# Mutating a helical minibinder against a cyclic nucleotide-binding domain

The binder covers a surface of helices, neighbouring loops and a short stretch of strand on a cyclic nucleotide-binding domain-containing protein from unclassified Spirochaetota. Every structure and binding outcome here is a computed prediction, with no laboratory measurement behind it.

Target sequence, possibly a single domain of the protein: MDADTADIIKGIEGLNQLDDDGIAAIASASSLHSVPEGTMFFEADDVSGDVYFVISGIVGVSTSSPETKAPLRIDYTELLILRSGTIFGELSFLDGTRRSLTAVARERTLVLRLDGQLLKAVCDSNAFVGRAVYALLGKAAARAAKDVSMELRNLLAARS

Starting binder, 94 residues: SDDEDLEELERLIDRLEREPSFSTVLQIAYLIVRIIRRLLEKHPEFAKNPEFRSAVQRFIEAMIIAIGSGNRAKAREVVEAARELLEVLRELSS

This is the structural model for those sequences.
């Protein structure tokens, strides 16, 4: 058992009430990654469903231009910045669709990566774990919607 | 470019209509933020335009309802609000 990943999972609000077997099941789907600035966690149109939890560092989230045909490596026109304690990548996991956004490390970043296929298998096999994980990811999706809504309102208020 | 972003916005709205998806809703929202930020940097007076403000508010409301409910079928209301906003953005960008 990887004690570091289990300890991190225990520290995530919403997962901290699972018993040791539930924590270990999620830990079996997870791995730690320390990545340098500019690392792309995923690009728009990728077929992937991994979920990430930011332990330390900064992740920039952006869209890509469809007309450039340019590689979707780094998009410096950042729309939102994600910091320690934030989950990202949850929407493709939740709805099974391709990535709609690009996520890039803005500095050296440490994340807990939850493998999408393994995490789904864990959630399907243990209803208590599944309920806790889907509740957590639903709250992350709601927060993302709230954040972008606040940015839109701020843009209008700052200039009116 | 502004034209490229507006074309991508239209494509994403069409995709959302065909395949309801929370991630497409947020992708649309992020692109709208970029378009509006750029537009208001050049033309700050447009922030007071009543049709523009109303279209933004309708989009926000539709997005919050769709994602907050957890019901992908609500994405259709996002489509309508996003199309209205796209038309306003095209008018203001021309």
């Amino acid at each position: 058992m990887d004690a570091d990943t289990a300890d991190i999972i225990k520290g995530i609000e919403g997962l901290n009430q699972l018993d040791d077997d539930g924590i270990a099941a999620i830990a079996s789907a997870s791995s730690l990654h320390s990545v340098p600035e500019g690392t792309m966690f995923f690009e728009a149109d990728d077929v992937s469903g991994d979920v990430y939890f930011v332990i330390s560092g900064i992740v920039g989230v952006s869209t890509s231009s469809p007309e450039t045909k340019a590689p979707l490596r780094i998009d410096y026109t950042e729309l939102l910045i994600l910091r320690s304690g934030t989950i990202f990548g949850e929407l493709s996991f939740l709805d099974g669709t391709r990535r709609s956004l690009t996520a890039v490390a803005r500095e050296r970043t440490l994340v807990l990566r939850l493998d999408g296929q393994l995490l789904k298998a864990v959630c399907d096999s243990n209803a208590f774990v599944g309920r806790a994980v889907y509740a957590l990811l639903g709250k992350a999706a709601a927060r993302a919607a709230k954040d972008v809504s606040m940015e839109l309102r701020n843009l209008l208020a700052a200039r009116s | 470019s502004d034209d490229e972003d507006l074309e991508e916005l239209e494509r994403l709205i069409d995709r959302l209509e065909r395949e309801p998806s929370f991630s497409t809703v947020l992708q649309i929202a992020y692109l709208i933020v970029r378009i509006i930020r750029r537009l208001l940097e050049k033309h700050p007076e447009f922030a007071k335009n009543p049709e523009f403000r109303s279209a933004v508010q309708r989009f926000i409301e539709a997005m919050i309802i769709a994602i907050g409910s957890g019901n992908r079928a609500k994405a259709r209301e996002v489509v309508e609000a996003a199309r209205e906003l796209l038309e306003v953005l095209r008018e203001l960008s021309s």

Each variant is built on, and compared with, the best design so far, called the working design. Mutations are always in the binder.

## Q57A

Is the binder expected to bind better or worse after Q57A?

Prediction: Neither, it should be similar. Q57, in helix 4, only grazes target R153, and alanine makes no steady contact, so there is probably little to lose. The starting binder remains the working design.

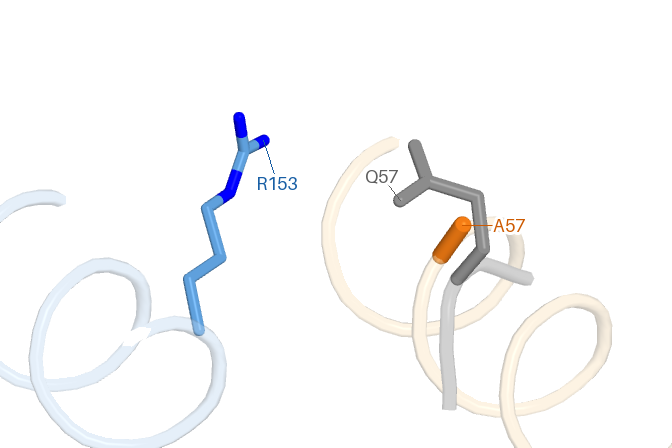
Q57A beside target R153, with the old side chain gray, the new one orange and target residues blue. Dashes in these pictures mark polar contacts in a single prediction; some don't hold up in repeat predictions, and the text doesn't count them.

## R11Y+L26A+R53N

Does R11Y+L26A+R53N make the modelled binder less sticky?

Prediction: Yes, less sticky. Helix 1 loses the salt bridge from R11 to target E67. In helix 2, L26 rests against target L91 and A144, whereas alanine just reaches L91. Position 53 skims target L156 either way. Both losses are plausible causes, and the mutations are dropped.

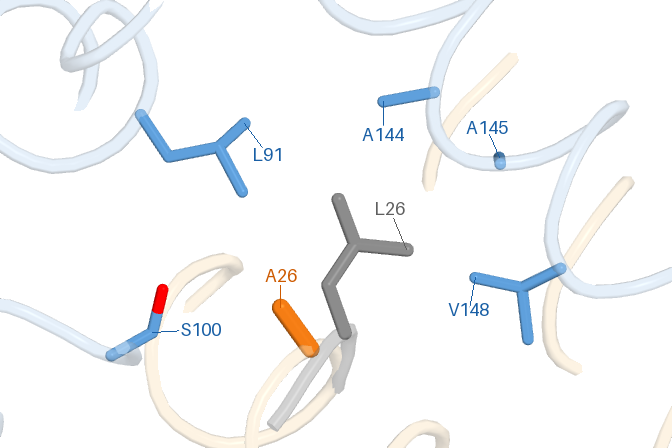
L26A among target L91, A144 and V148.

## E7A+L31T+V56A

How does E7A+L31T+V56A stack up against the working design on computed binding?

Prediction: Behind it. Position 7 has no steady target contact, position 31 still brushes target T63, and position 56 still meets target L156. The contacts do not explain the drop, though alanine may fill less space than valine. None is kept.

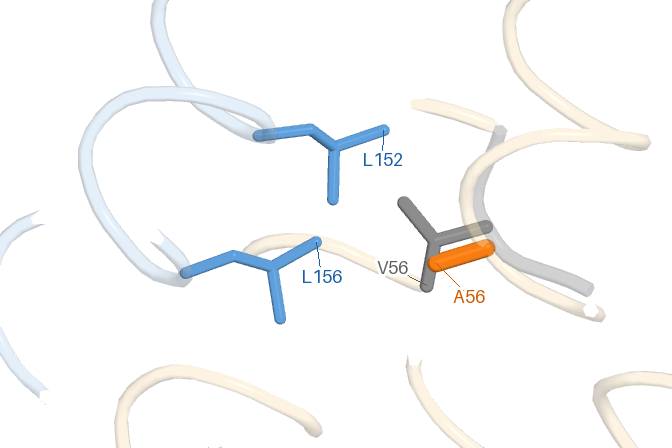
V56A near target L152 and L156.

## E19G

What does E19G do to predicted affinity?

Prediction: It leaves it about unchanged. Neither residue at this loop position contacts the target steadily. Binder S21 and R72 lose hydrogen bonds to target T97 and the D95 backbone, apparently at little cost. The working design stands.

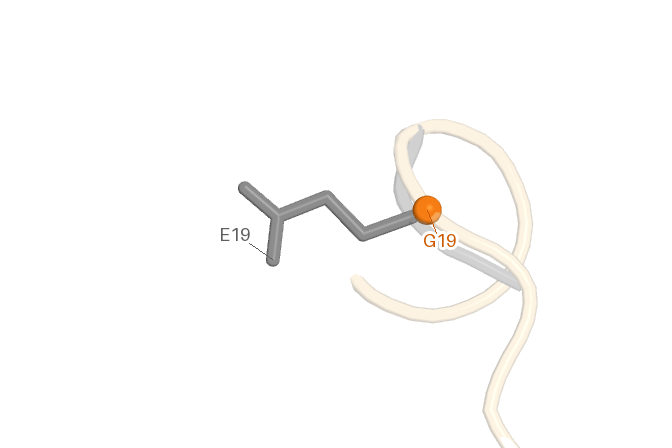
E19G, with the old binder laid onto the new pose and no target residue close enough to draw.

## S23A

With S23A, would the modelled binder hold the target more firmly?

Prediction: No, about as firmly as before. Early in helix 2, serine's hydrogen bond to target T97 gives way to alanine's nonpolar contact with target L91. The two may roughly cancel, and serine stays.

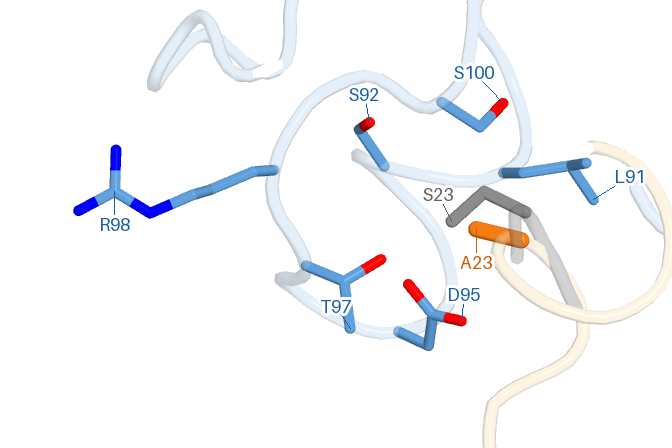
S23A near target L91, D95 and T97.

## Q27E+Y30L+G70L

Should binding be better or worse after Q27E+Y30L+G70L?

Prediction: Better. In helix 2, Q27 lies against target S100, and glutamate extends that contact to T63 and L101. Leucine at 30 keeps tyrosine's contacts with target T63, L79 and L101 but gives up L80 and V148. In a loop, L70 reaches target L94, where glycine has no steady contact.

Burying that leucine pair may help, as may fitting a smaller residue at 30, but no mutation can be credited alone. All three enter the working design.

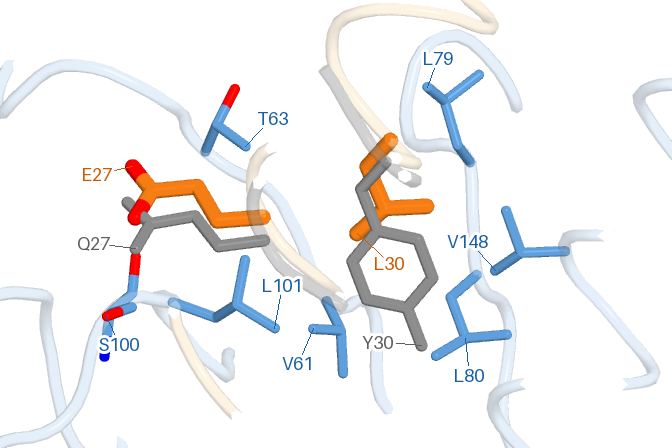
Y30L and Q27E near target T63, L79, L80, S100 and L101.

## S23D

Is the binder predicted to become less sticky with S23D?

Prediction: No, it becomes stickier. In the working design, S23 now hydrogen-bonds to the backbone of target S100. Aspartate bonds to the backbone of both S100 and L101 and also lies against R99. A carboxylate is well suited to accepting hydrogen bonds from neighbouring backbone NH groups, which could explain why it improves on serine where alanine does not. D23 is carried forward.

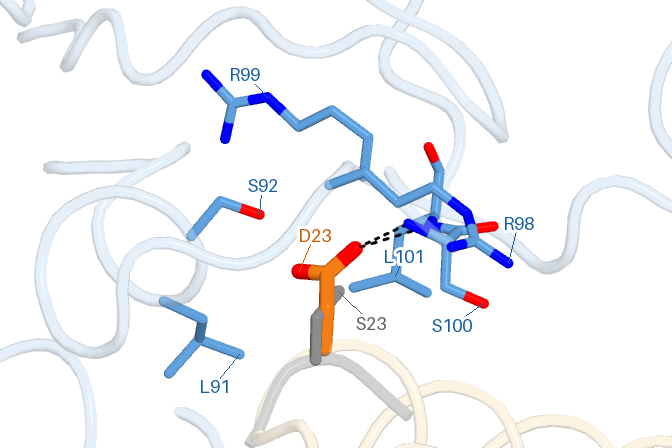
S23D beside target R99, S100 and L101.

## R15K+R37E+K48M

Where does R15K+R37E+K48M stand against the working design on modelled binding?

Prediction: Far behind it. In helix 1, lysine at 15 trades arginine's salt bridge with target D45 for a hydrogen bond to S100. In helix 2, R37E keeps contact with target L155 but breaks the salt bridge to E151, bringing a negative charge toward that acid. Position 48 touches target S160 either way. The lost charge pairs are the likeliest cause, and the variant is discarded.

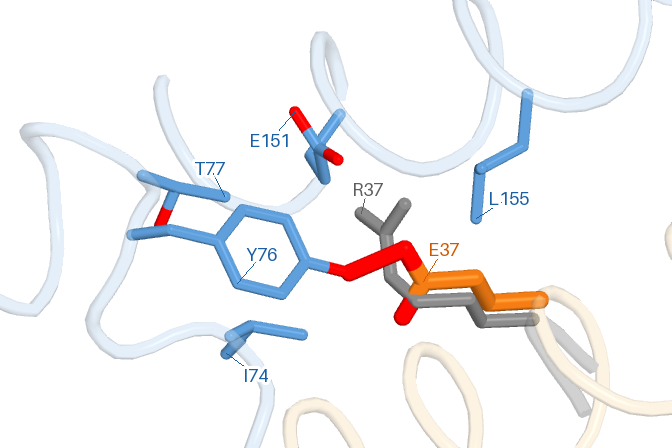
R37E near target E151 and L155.

## L40Q

What is the computed effect of L40Q on affinity?

Prediction: Little or none. L40, late in helix 2, leans on target L155 and R159, while glutamine only brushes L155 and A158. This edge of the interface seems not to depend on close nonpolar contact. Leucine stays.

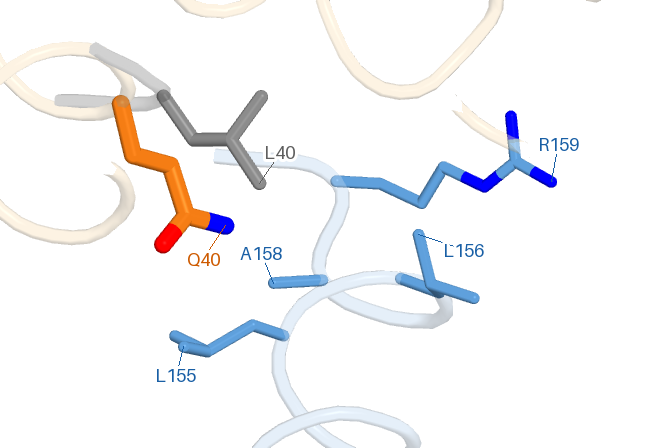
L40Q near target L155, A158 and R159.

## R53F

Would R53F give a firmer predicted hold?

Prediction: No, a less firm one. R53, in helix 4, skims target L156 and S160, and phenylalanine settles against L156. Elsewhere, binder L26 loses contact with target V148. The added contact does not pay off, perhaps because a ring here unsettles the fit, though the cause is unclear. Arginine stays.

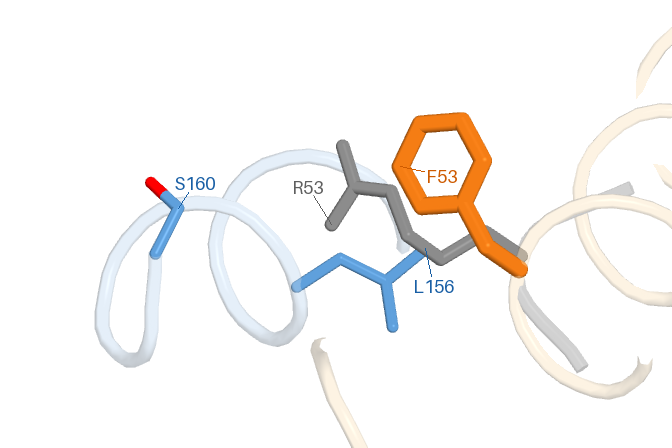
R53F beside target L156 and S160.

## R34K+P44Y+A47L

Is binding expected to improve or worsen after R34K+P44Y+A47L?

Prediction: Worsen, apparently. Position 34 shifts its light contact from target T63, S65 and T68 to T77. In helix 3, Y44 loses proline's faint touch on target R159, and L47 keeps alanine's contact with L156 while exchanging R159 for A158. Binder L40 also comes away from target L155. Added bulk in helix 3 may disturb this end of the interface. None is kept.

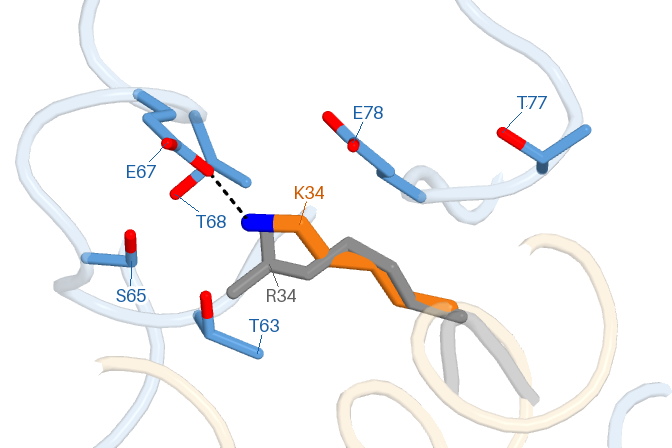
R34K near target T63, S65, T68 and T77.

## L40V

Does L40V leave the modelled binder less sticky?

Prediction: No, about equally sticky. The shorter valine loses leucine's contact with target R159 and only grazes L155. As with glutamine, loosening this contact seems to cost little. The working design is unchanged.

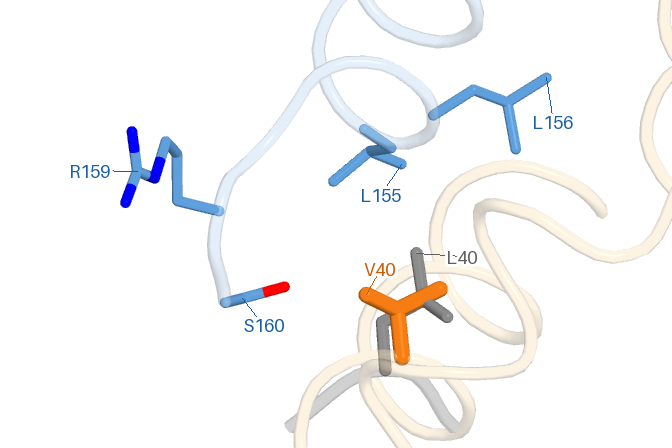
L40V near target L155 and R159.

## A29M+L30V+F59L

How does A29M+L30V+F59L compare with the working design on predicted binding?

Prediction: It falls behind. Methionine at 29 presses on target V148, which alanine scarcely reaches. Valine at 30 keeps target L80 but loses S62 and V148, and F59L removes a helix 4 contact with target L152. Binder R15 also loses its salt bridge to target D45. Thinner nonpolar coverage may outweigh what methionine adds, and the set is dropped.

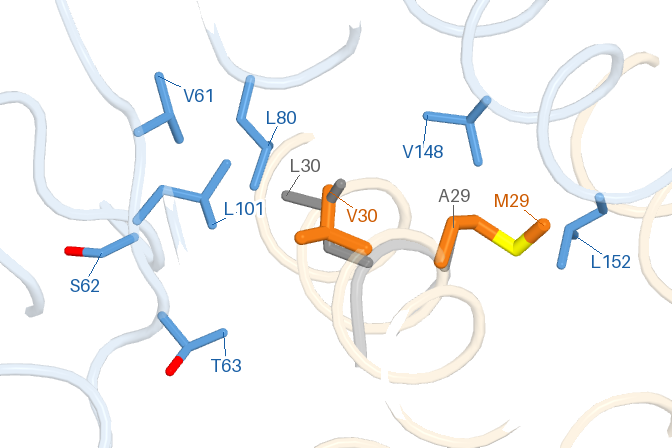
L30V and A29M near target L80, V148 and L152.

## E19D+R34P+L40W

What does E19D+R34P+L40W do to modelled affinity?

Prediction: It lowers it. E19 now forms a salt bridge with target R98, which the shorter aspartate loses. P34 meets target I74 and Y76 in place of arginine's light contacts, and W40 adds target L156 to L155 and R159. Proline lacks a backbone NH and may distort helix 2, although its effect is not isolated. None is kept.

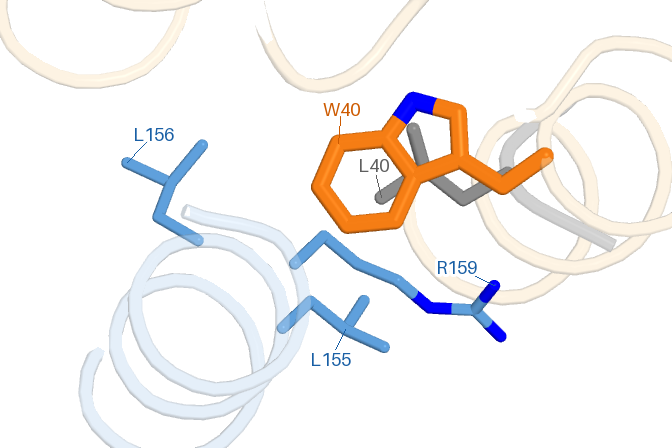
L40W near target L155, L156 and R159.

## F22L+L26H+A29G

Would the binder be expected to grip more firmly with F22L+L26H+A29G?

Prediction: Yes, more firmly. All three lie in helix 2. L22 preserves phenylalanine's contacts with target L91 and D95, including the backbone hydrogen bond. H26 retains target L91 and A144 but gives up L101 and V148, and position 29 still grazes V148.

These local contacts do not explain the gain. The helix may seat differently, since binder R15, E19 and S21 gain contacts with target S100, R98 and T97, respectively. The set joins the working design.

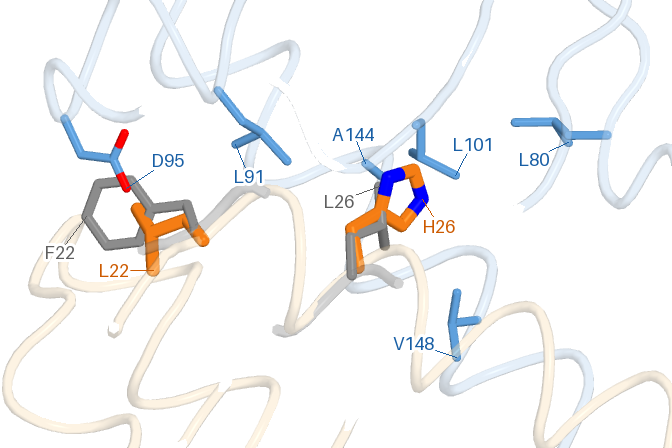
L26H and F22L near target L91, D95 and A144.

## D23S+I36V+F52L

Is predicted binding better or worse after D23S+I36V+F52L?

Prediction: Worse. Serine at 23 keeps the hydrogen bond to the backbone of target S100 but loses the one to L101, and binder R15, E19 and T24 lose contacts with the same loop. V36 keeps target L155 and adds L152, while position 52 stays against L156. The earlier S23D result points to position 23, though the other mutations may contribute. The working design stands.

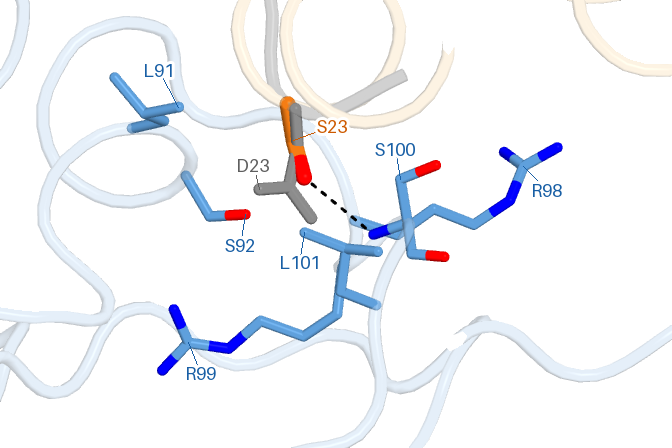
D23S beside target S100 and L101.

## What this target wants from a binder

The best design carries F22L+S23D+L26H+Q27E+A29G+Y30L+G70L and is predicted to bind far better than the starting binder.

Final sequence: SDDEDLEELERLIDRLEREPSLDTVHEIGLLIVRIIRRLLEKHPEFAKNPEFRSAVQRFIEAMIIAIGSLNRAKAREVVEAARELLEVLRELSS

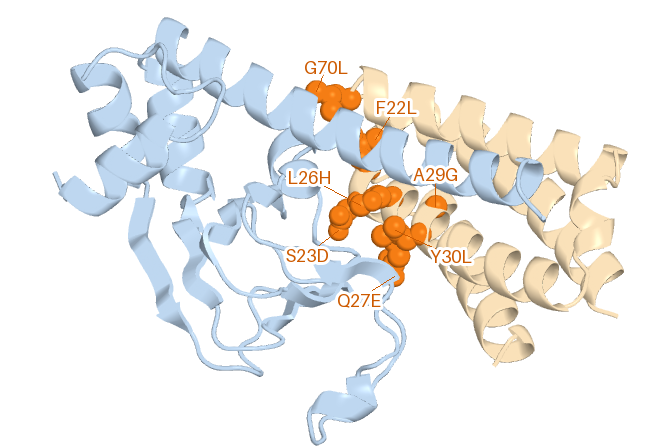
The final complex, with the target pale blue, the binder pale orange and side chains that differ from the start as orange spheres.

The predictions favor polar partners for the target's loops. The clearest case is aspartate at binder 23, bonding to the backbone of target S100 and L101. Binder E27 adds hydrogen bonds to target T63 and S100. Arginines at 15 and 37 pair with target D45 and E151, and the variant replacing both fares far worse.

They also favor nonpolar cover along the target helix from A141 to L156, supplied by binder V33, I36, F52, V56, F59, I60, M63 and I67. Leucines at binder 22, 30 and 70 meet target L91, L79/L80 and L94, respectively, and H26 fits against target L91 and A144. Those four residues arrive in groups, so their individual worth is uncertain.

Binder 40 tolerates glutamine or valine, and 57 tolerates alanine. The predictions argue against phenylalanine at 53 and, less directly, against reversing the charge at 37, putting proline in helix 2, enlarging residues in helix 3, or shrinking 26 or 56 to alanine, 30 to valine or 59 to leucine.